Target, a Cyanovirin-N domain-containing protein from Trichophyton: MSFHQSAQGVRLEDDHVLVAELRNDNGDYVTARLDLNSVLGNFNGNFSWGERDFSNSACNIRLQFDEAINLPILRATLTTSSGDQVARDVNLAERITNKNGCFELQ

Starting antibody Fv: VH: EVQLVESGGGLVQPGGSLRLSCAASGYNIRLWILHWVRQAPGKGLEWVARVNPKRGETSYNQKFKGRFTLSVDNSKNTAYLQMNSLRAEDTAVYYCAREFFEWWGQGTLVTVSS VL: DIQMTQSPSSLSASVGDRVTITCRSSQSSSSGLVLNFVHWYQQKPGKAPKLLIYTNDKLLSGVPSRFSGSGSGTDFTLTISSLQPEDFATYFCSQKYGDHTTFGQGTKVEIK

Backbone model:
């Protein structure tokens, strides 16, 4: 199950830490944290899952989550290998799930 | 164009020290992880260490714990590898490489022998 | 820690041959926070390594389409569909685990 469907208070802290209260198997909401720098990189101006440290070469980092859209979109300006600045998005729900109140990747 | 240029290699006696430099040009070193990788003559690649120059965070191959220190001078766009207590088995070509190993320097040879 | 084992350690081949090199990771993916990705490099004598493929199967710009990568879990493969004279080199795989990188021991591809 994509994490956002069972989460409250979805936000970024320090530009790279995903934080939410996730519903666990008991129905309780517990605070969970995932450092996106451990799972996302910036390869030549594109978000890359399975890489690291995307925020090192990014600016204007923000999370856009609208219940009407129902998608937790990470937005940033990424630096390319040649030094250009490009606007990019990634849907965090494409790889991040809620398993018993914890973030997991699939 | 991105370039990484290593320097500071040479002949040193066992127990000695050397400081290697990796001068970067064509990009801001602060924005990208930098690695050191070594290769003994006729052998494979061995990862030595990495630094996040923006945060100052370093990680080392446990094999080199306490002997090697990686640092960055962002104002000179240069990374350094301080190697202490050198041993014969440290003889290798030392490379610096950018975050995804997509750019490598030419390497600098360190020879540790009496 | 993670070990990467390449197979074979060397091989001899002729121009036009299909060549397959494998890389096996000792990493267990028992945690839900790890995605296993392997990168492939080519190295010619006296030169620095050159990245060919990242994240299993993505070719870098300028890498010939005869190179391909595949695999998942702990087993990964680099394939050269029709070997060319410039492909005689040593090939390495690597994997990141946390902040660390491990390289395979290398596979030397020699002309027959």
């Amino acid at each position: 199950m994509s994490f956002h469907q069972s989460a409250q208070g979805v936000r970024l802290e320090d530009d790279h830490v995903l934080v939410a209260e996730l519903r666990n198997d008991n129905g309780d909401y517990v605070t969970a944290r995932l450092d996106l720098n451990s799972v996302l990189g910036n390869f030549n101006g594109n978000f890359s899952w399975g890489e690291r440290d995307f925020s090192n070469s990014a600016c204007n980092i923000r999370l856009q989550f609208d219940e009407a859209i129902n998608l937790p979109i990470l937005r940033a300006t990424l630096t390319t290998s040649s030094g250009d600045q490009v606007a990019r998005d990634v849907n965090l729900a494409e790889r991040i799930t809620n398993k018993n109140g914890c973030f997991e990747l699939q | 164009e991105v370039q990484l240029v290593e320097s500071g290699g040479g002949l040193v006696q066992p127990g000695g020290s050397l400081r290697l430099s990796c001068a970067a040009s064509g990009y801001n070193i602060r924005l990208w992880i930098l690695h050191w990788v070594r290769q003994a003559p006729g052998k494979g690649l061995e990862w030595v260490a990495r630094v996040n120059p923006k945060r100052g965070e370093t990680s080392y191959n446990q094999k080199f714990k306490g002997r090697f220190t990686l640092s960055v001078d962002n104002s000179k766009n240069t990374a350094y590898l301080q190697m202490n207590s050198l041993r014969a088995e440290d003889t290798a070509v030392y490379y610096c490489a950018r975050e995804f190993f997509e750019w490598w320097g030419q390497g600098t040879l360190v020879t540790v022998s009496s | 820690d993670i070990q990467m084992t390449q197979s074979p350690s060397s091989l001899s081949a002729s121009v036009g041959d299909r060549v397959t090199i494998t890389c096996r990771s000792s990493q267990s993916s028992s945690s839900g926070l790890v995605l296993n990705f392997v990168h492939w490099y080519q190295q010619k004598p006296g030169k620095a390594p050159k990245l060919l493929i990242y994240t299993n199967d993505k070719l870098l710009s300028g890498v010939p389409s005869r190179f391909s990568g595949s695999g998942s879990g702990t087993d990964f493969t680099l394939t050269i569909s029709s070997l060319q004279p410039e492909d005689f080199a040593t090939y390495f795989c690597s994997q990141k685990y946390g902040d660390h990188t491990t390289f395979g021991q290398g596979t030397k591809v020699e002309i027959k």

The site includes aromatic Phe43 and Trp49, a charged loop from Gly50 to Asp53, polar Asn56 and Ser57, and Leu105 near the chain's end. Target residues carry no prefix, H: and L: mark the antibody's heavy and light chains, and numbering is sequential along each chain. All structures and changes in binding here come from computation, not measurement.

## Variant 1: CDR-L1 and CDR-L3

Problem: What do L:Ser30Val and L:Asp99Thr do to the starting design?

Solution: They give a predicted gain and form the current lead. L:Thr99 packs against Arg52, replacing a salt bridge, while neither residue at L:30 makes steady contact. H:Arg30 and H:Leu31 lose backbone hydrogen bonds to Asn56. These contacts do not explain the gain.

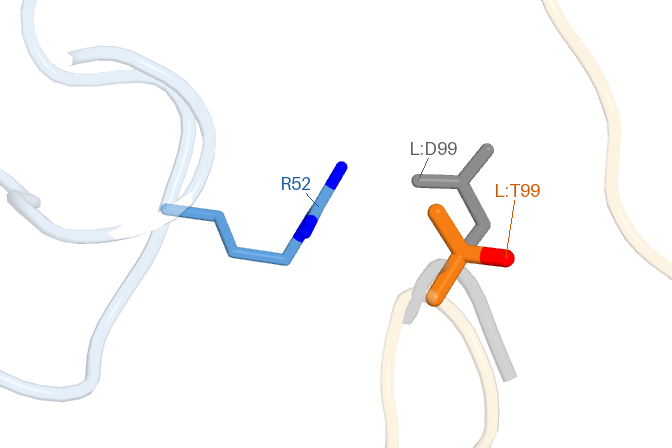
L:Asp99Thr is shown with the old side chain gray, the new one orange and target Arg52 blue. These views use one predicted model apiece and draw its polar contacts as dashes; the description keeps to bonds found in a majority of the models.

## Variant 2: L:37 and L:96

Problem: How does L:Phe37Ala fare with L:Lys96Arg?

Solution: The pair is computed to be unfavorable and is dropped. L:Phe37 rests on Trp49 and Gly50, whereas alanine only grazes Gly50 and Glu51. L:Arg96 hydrogen-bonds to the Gly50 backbone but lacks lysine's salt bridge to Glu51 and lies near positive Arg52. Either edit could contribute.

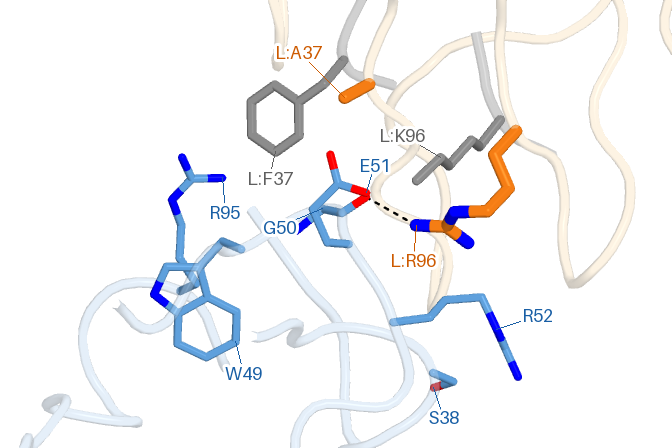
L:Lys96Arg and L:Phe37Ala appear with target Trp49, Gly50, Glu51 and Arg52.

## Variant 3: L:36 and L:96

Problem: What if L:Lys96Arg comes with L:Asn36Ser?

Solution: This pairing is predicted to stabilize the complex, and both edits are kept. Arginine now preserves the Glu51 salt bridge and hydrogen-bonds to the backbones of Gly50 and Glu51, which may outweigh repulsion from Arg52. L:36 makes no steady contact either way, but its loop may settle differently, since L:Val30 now reaches Gln106 and L:Leu35 reaches Arg95. H:Ile33 loses contact with Asp53.

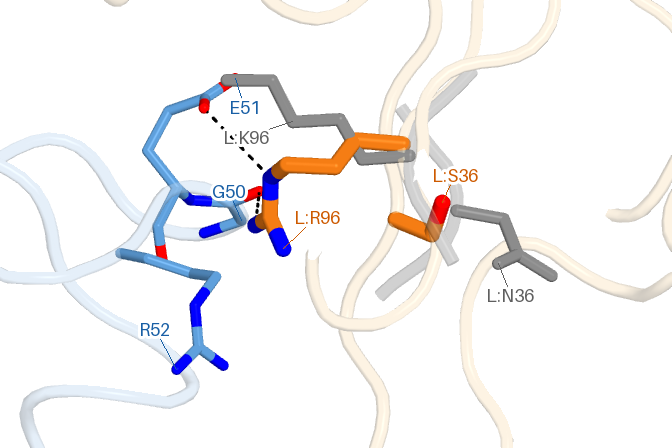
L:Lys96Arg and L:Asn36Ser are drawn with target Gly50, Glu51 and Arg52.

## Variant 4: An acid in CDR-H3

Problem: What follows from H:Glu99Asp?

Solution: The variant is expected to be a stronger binder and becomes the current lead. Glutamate sits near the likewise negative Asp53, and the shorter aspartate stays clear, probably easing repulsion. H:Ile33 regains Asp53 and H:Phe100 adds Ser48, although H:Arg98 stops packing against Ser81.

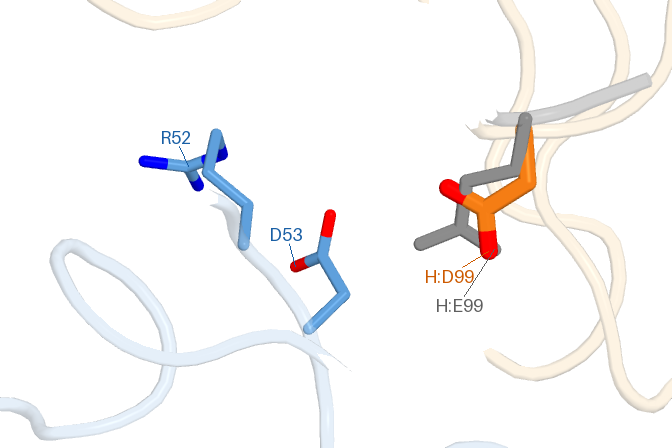
H:Glu99Asp is shown with target Arg52 and Asp53.

## Variant 5: A leucine in CDR-L2

Problem: How does L:Leu60Val compare?

Solution: It is superior by the score and is carried forward. Leucine lies against Phe43, while the smaller valine only brushes it. This reduced contact does not account for the result.

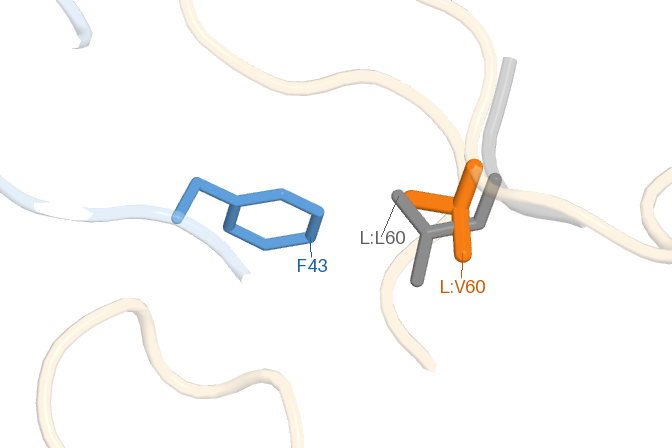
L:Leu60Val appears beside target Phe43.

## Variant 6: Two aliphatic positions

Problem: What happens with L:Leu35Ile and L:Val60Ala?

Solution: A large predicted loss rules them out. L:Leu35 nestles among Trp49, Gly50, Arg95 and Leu105, and isoleucine holds none of them, perhaps because it branches closer to the backbone. L:Ala60 gives up the faint Phe43 contact. L:Leu33 and L:Val34 pick up Leu105, apparently without compensating.

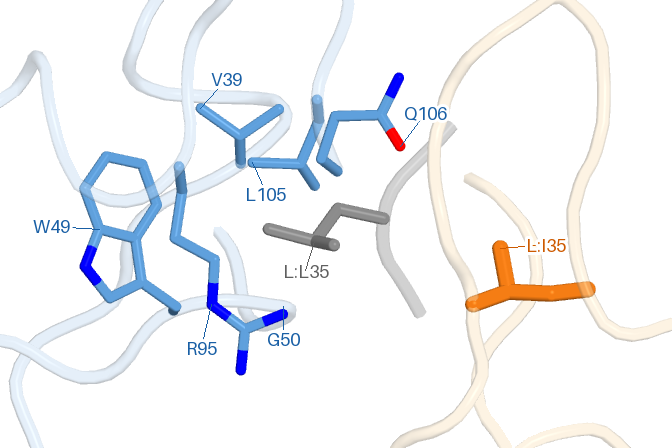
L:Leu35Ile is drawn with target Trp49, Gly50, Arg95 and Leu105.

## Variant 7: A framework tyrosine

Problem: What is the effect of L:Tyr54Ile?

Solution: It is predicted to destabilize the complex, so tyrosine stays. Both side chains contact Phe43, but a flat aromatic ring may fit the target's ring better than a branched aliphatic group does.

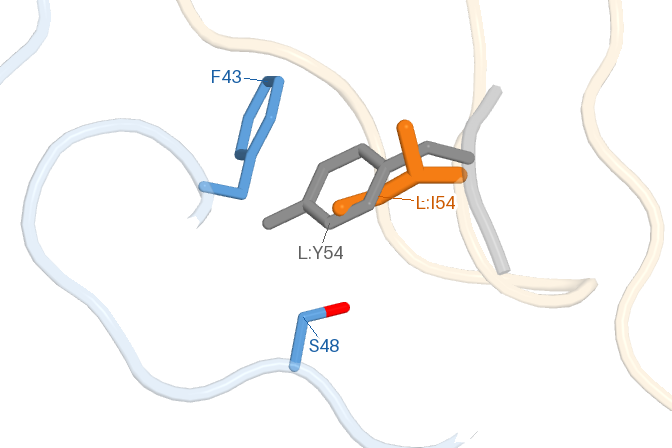
L:Tyr54Ile is shown next to target Phe43.

## Variant 8: L:31 and L:100

Problem: Where do L:Ser31Thr and L:His100Lys leave the design?

Solution: Predicted binding is about the same, and the current lead stands. Neither position engages the target steadily before or after, consistent with the neutral result.

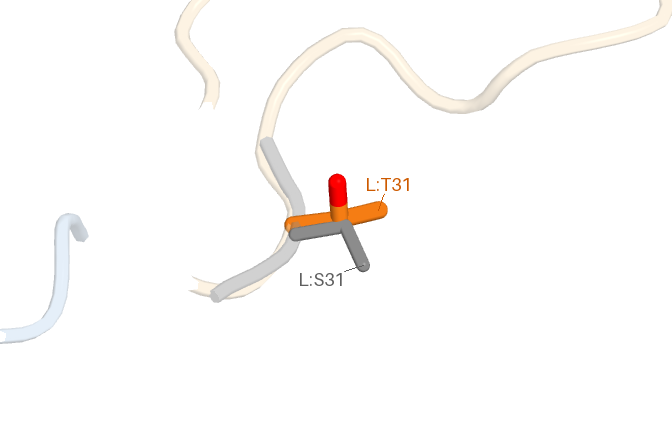
L:Ser31Thr is shown with no target residue near enough to draw.

## Variant 9: Two positions in CDR-L3

Problem: What if L:His100Lys accompanies L:Arg96Gly?

Solution: The variant is expected to be a much weaker binder and is discarded. Glycine removes arginine's salt bridge, hydrogen bonds and packing along Gly50 to Arg52, and several CDR-L1 contacts also vanish. L:His100Lys again makes no steady contact and is tolerated in variant 8, so the missing arginine is the likely cause.

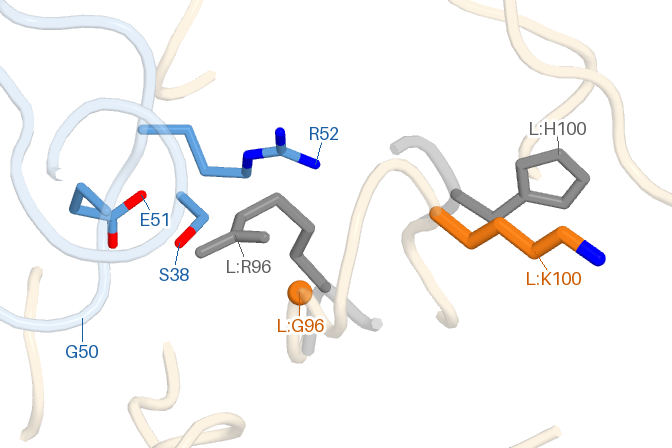
L:Arg96Gly and L:His100Lys appear with target Gly50, Glu51 and Arg52.

## Variant 10: A ring in CDR-L1

Problem: What does L:Phe37Ala do alone?

Solution: It is inferior by the score and is not kept. Packing against Trp49 and Gly50 dwindles to glancing contact with Gly50 and Glu51, and L:His39 stops packing against Glu51, though L:Thr55 gains a hydrogen bond to Ser48. This suggests that the alanine also contributes to variant 2's predicted loss.

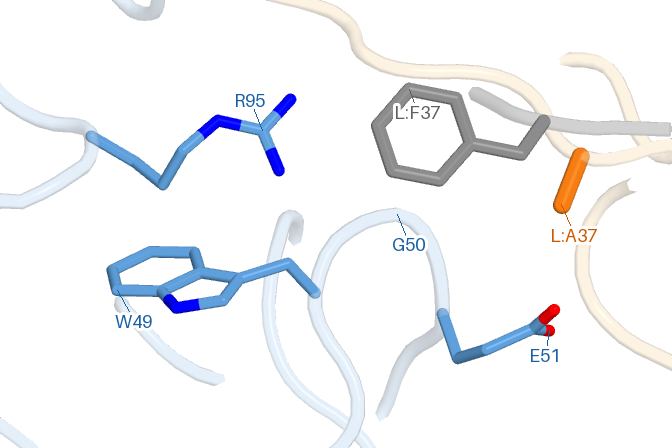
L:Phe37Ala is drawn with target Trp49, Gly50 and Glu51.

## Variant 11: A charge in CDR-H1

Problem: How does the complex respond to H:Arg30Lys?

Solution: The edit is computed to be roughly neutral, and arginine remains. Both side chains are positive and both residues merely skim Asn56, so little changes at the interface.

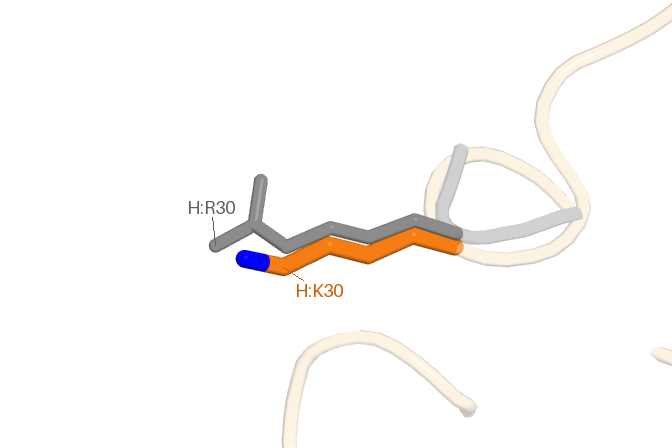
H:Arg30Lys appears without target residues, none being close enough to draw.

## Variant 12: Two arginines

Problem: What comes of H:Arg55Met with L:Arg96Pro?

Solution: They are predicted to destabilize the complex greatly, and neither is adopted. Proline touches Arg52 but cannot supply arginine's bonds to Gly50 and Glu51, and L:Gly32 loses its backbone hydrogen bond to Leu105. Methionine sheds only marginal contacts with His16 and Asn37. Although backbone bonds to Asn56 and Arg52 return, the L:96 edit probably dominates, echoing variant 9.

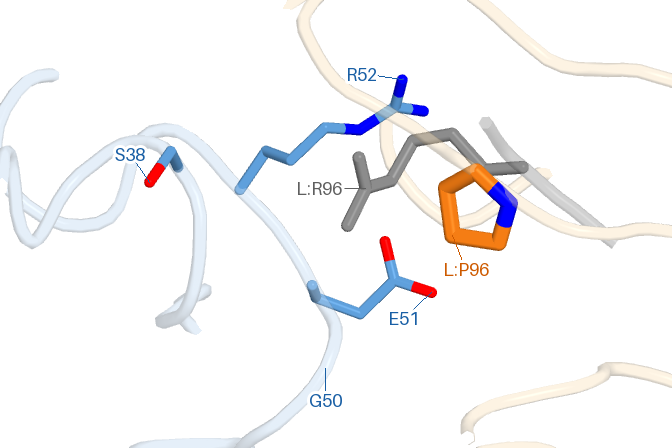
L:Arg96Pro is shown with target Gly50, Glu51 and Arg52.

## Variant 13: Valine at L:37

Problem: How does L:Phe37Val fare?

Solution: Predicted binding is essentially unchanged, so phenylalanine stays. Valine loses Trp49 but still sits firmly against Gly50. Set beside the alanine result, this suggests that enough bulk to cover Gly50 matters more than an aromatic ring.

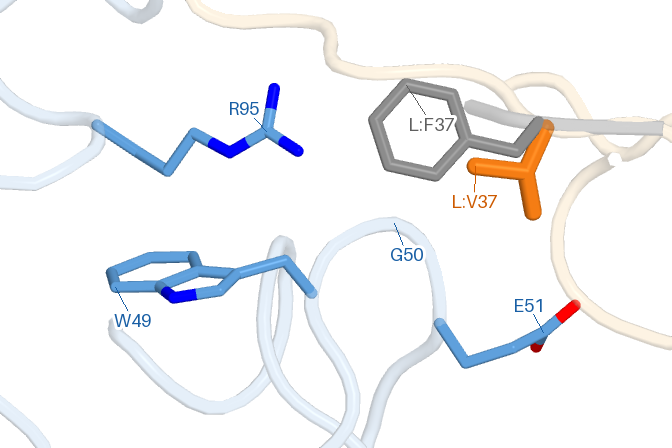
L:Phe37Val appears with target Trp49, Gly50 and Glu51.

## Variant 14: H:98 and L:36

Problem: What do H:Arg98Pro and L:Ser36Ile bring?

Solution: They bring a large predicted loss and are set aside. Proline removes a hydrogen bond to Ser81 and may reshape CDR-H3: H:Glu102 takes over that bond, but H:Asp99 now lies near negative Glu51 and Asp53. Isoleucine loses serine's light touch on Gly50, while L:Gly32 releases Leu105 and L:Leu35 leaves Trp49. Either loop could be responsible.

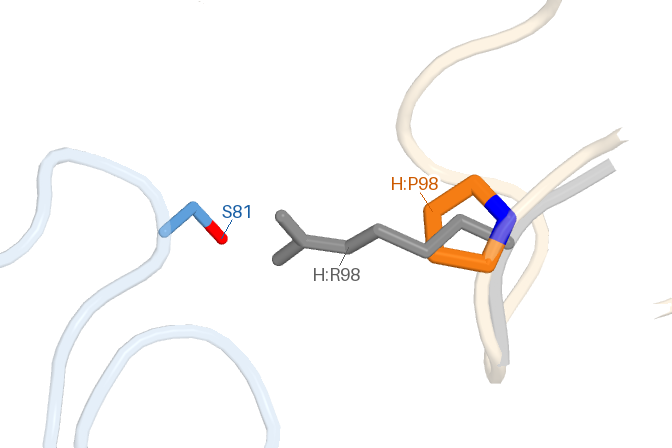
H:Arg98Pro is drawn with target Ser81.

## Variant 15: Two leucines

Problem: How do H:Leu31Ser and L:Leu35Ala compare with the current lead?

Solution: They are far inferior by the score, and both leucines stay. H:Ser31 only brushes Asn56 and Ser57, where leucine packs against Ser57. L:Ala35 retains just a trace of contact with Leu105. The emptied patch around Trp49 is a plausible cause, as in variant 6, but neither variant isolates it.

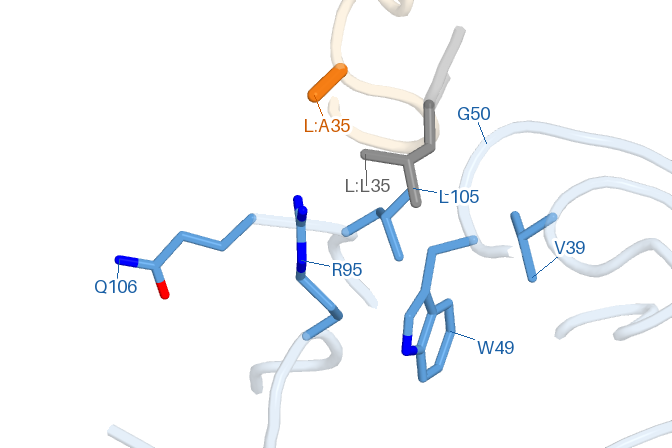
L:Leu35Ala is shown with target Trp49, Gly50, Arg95 and Leu105.

## Variant 16: H:31 and L:55

Problem: What results from H:Leu31Asn with L:Thr55Ile?

Solution: The pair is computed to be highly unfavorable and is rejected. Beforehand, H:Leu31 rests on Ser57 and L:Thr55 grazes Ser48, Trp49 and Glu51. The edited antibody cannot be placed reliably on the target, so there are no new contacts to explain the result.

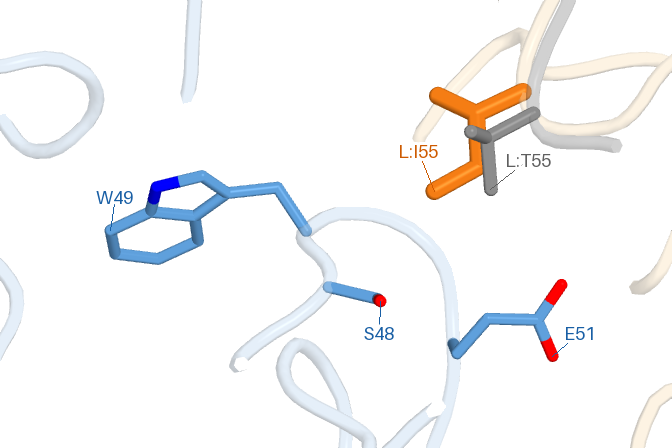
L:Thr55Ile appears with target Ser48, Trp49 and Glu51.

## The resulting design

The best design overall is variant 5: VH: EVQLVESGGGLVQPGGSLRLSCAASGYNIRLWILHWVRQAPGKGLEWVARVNPKRGETSYNQKFKGRFTLSVDNSKNTAYLQMNSLRAEDTAVYYCARDFFEWWGQGTLVTVSS VL: DIQMTQSPSSLSASVGDRVTITCRSSQSSVSGLVLSFVHWYQQKPGKAPKLLIYTNDKLVSGVPSRFSGSGSGTDFTLTISSLQPEDFATYFCSQRYGTHTTFGQGTKVEIK

It carries H:Glu99Asp, L:Ser30Val, L:Asn36Ser, L:Leu60Val, L:Lys96Arg and L:Asp99Thr. Its interface is modelled with confidence, and it is expected to be a much stronger binder than the start.

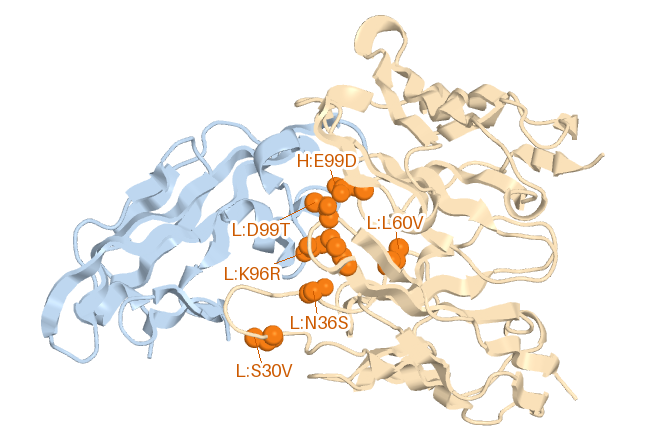
The final complex shows the target in pale blue, the antibody in pale orange and the changed side chains as orange spheres.

## What this target wants

The predictions favor arginine at L:96 to bond with Gly50 and Glu51, and leucine at L:35 to cover Trp49, Gly50, Arg95 and Leu105. They also favor phenylalanine or valine at L:37 over Gly50, tyrosine at L:54 against Phe43, valine over leucine at L:60, and the shorter acid at H:99.

In the modelled heavy chain, H:Trp32 and H:Phe100 supply aromatic packing around Asn42, H:Arg50 pairs with Asp53, and H:Asn52 and H:Lys54 hydrogen-bond to Asn56, though no variant tests these positions.

The predictions argue against alanine at L:37, isoleucine at L:54 and acids close to Asp53. On evidence from paired edits only, they also discourage replacing L:Leu35 or H:Leu31, placing glycine or proline at L:96, and placing proline at H:98.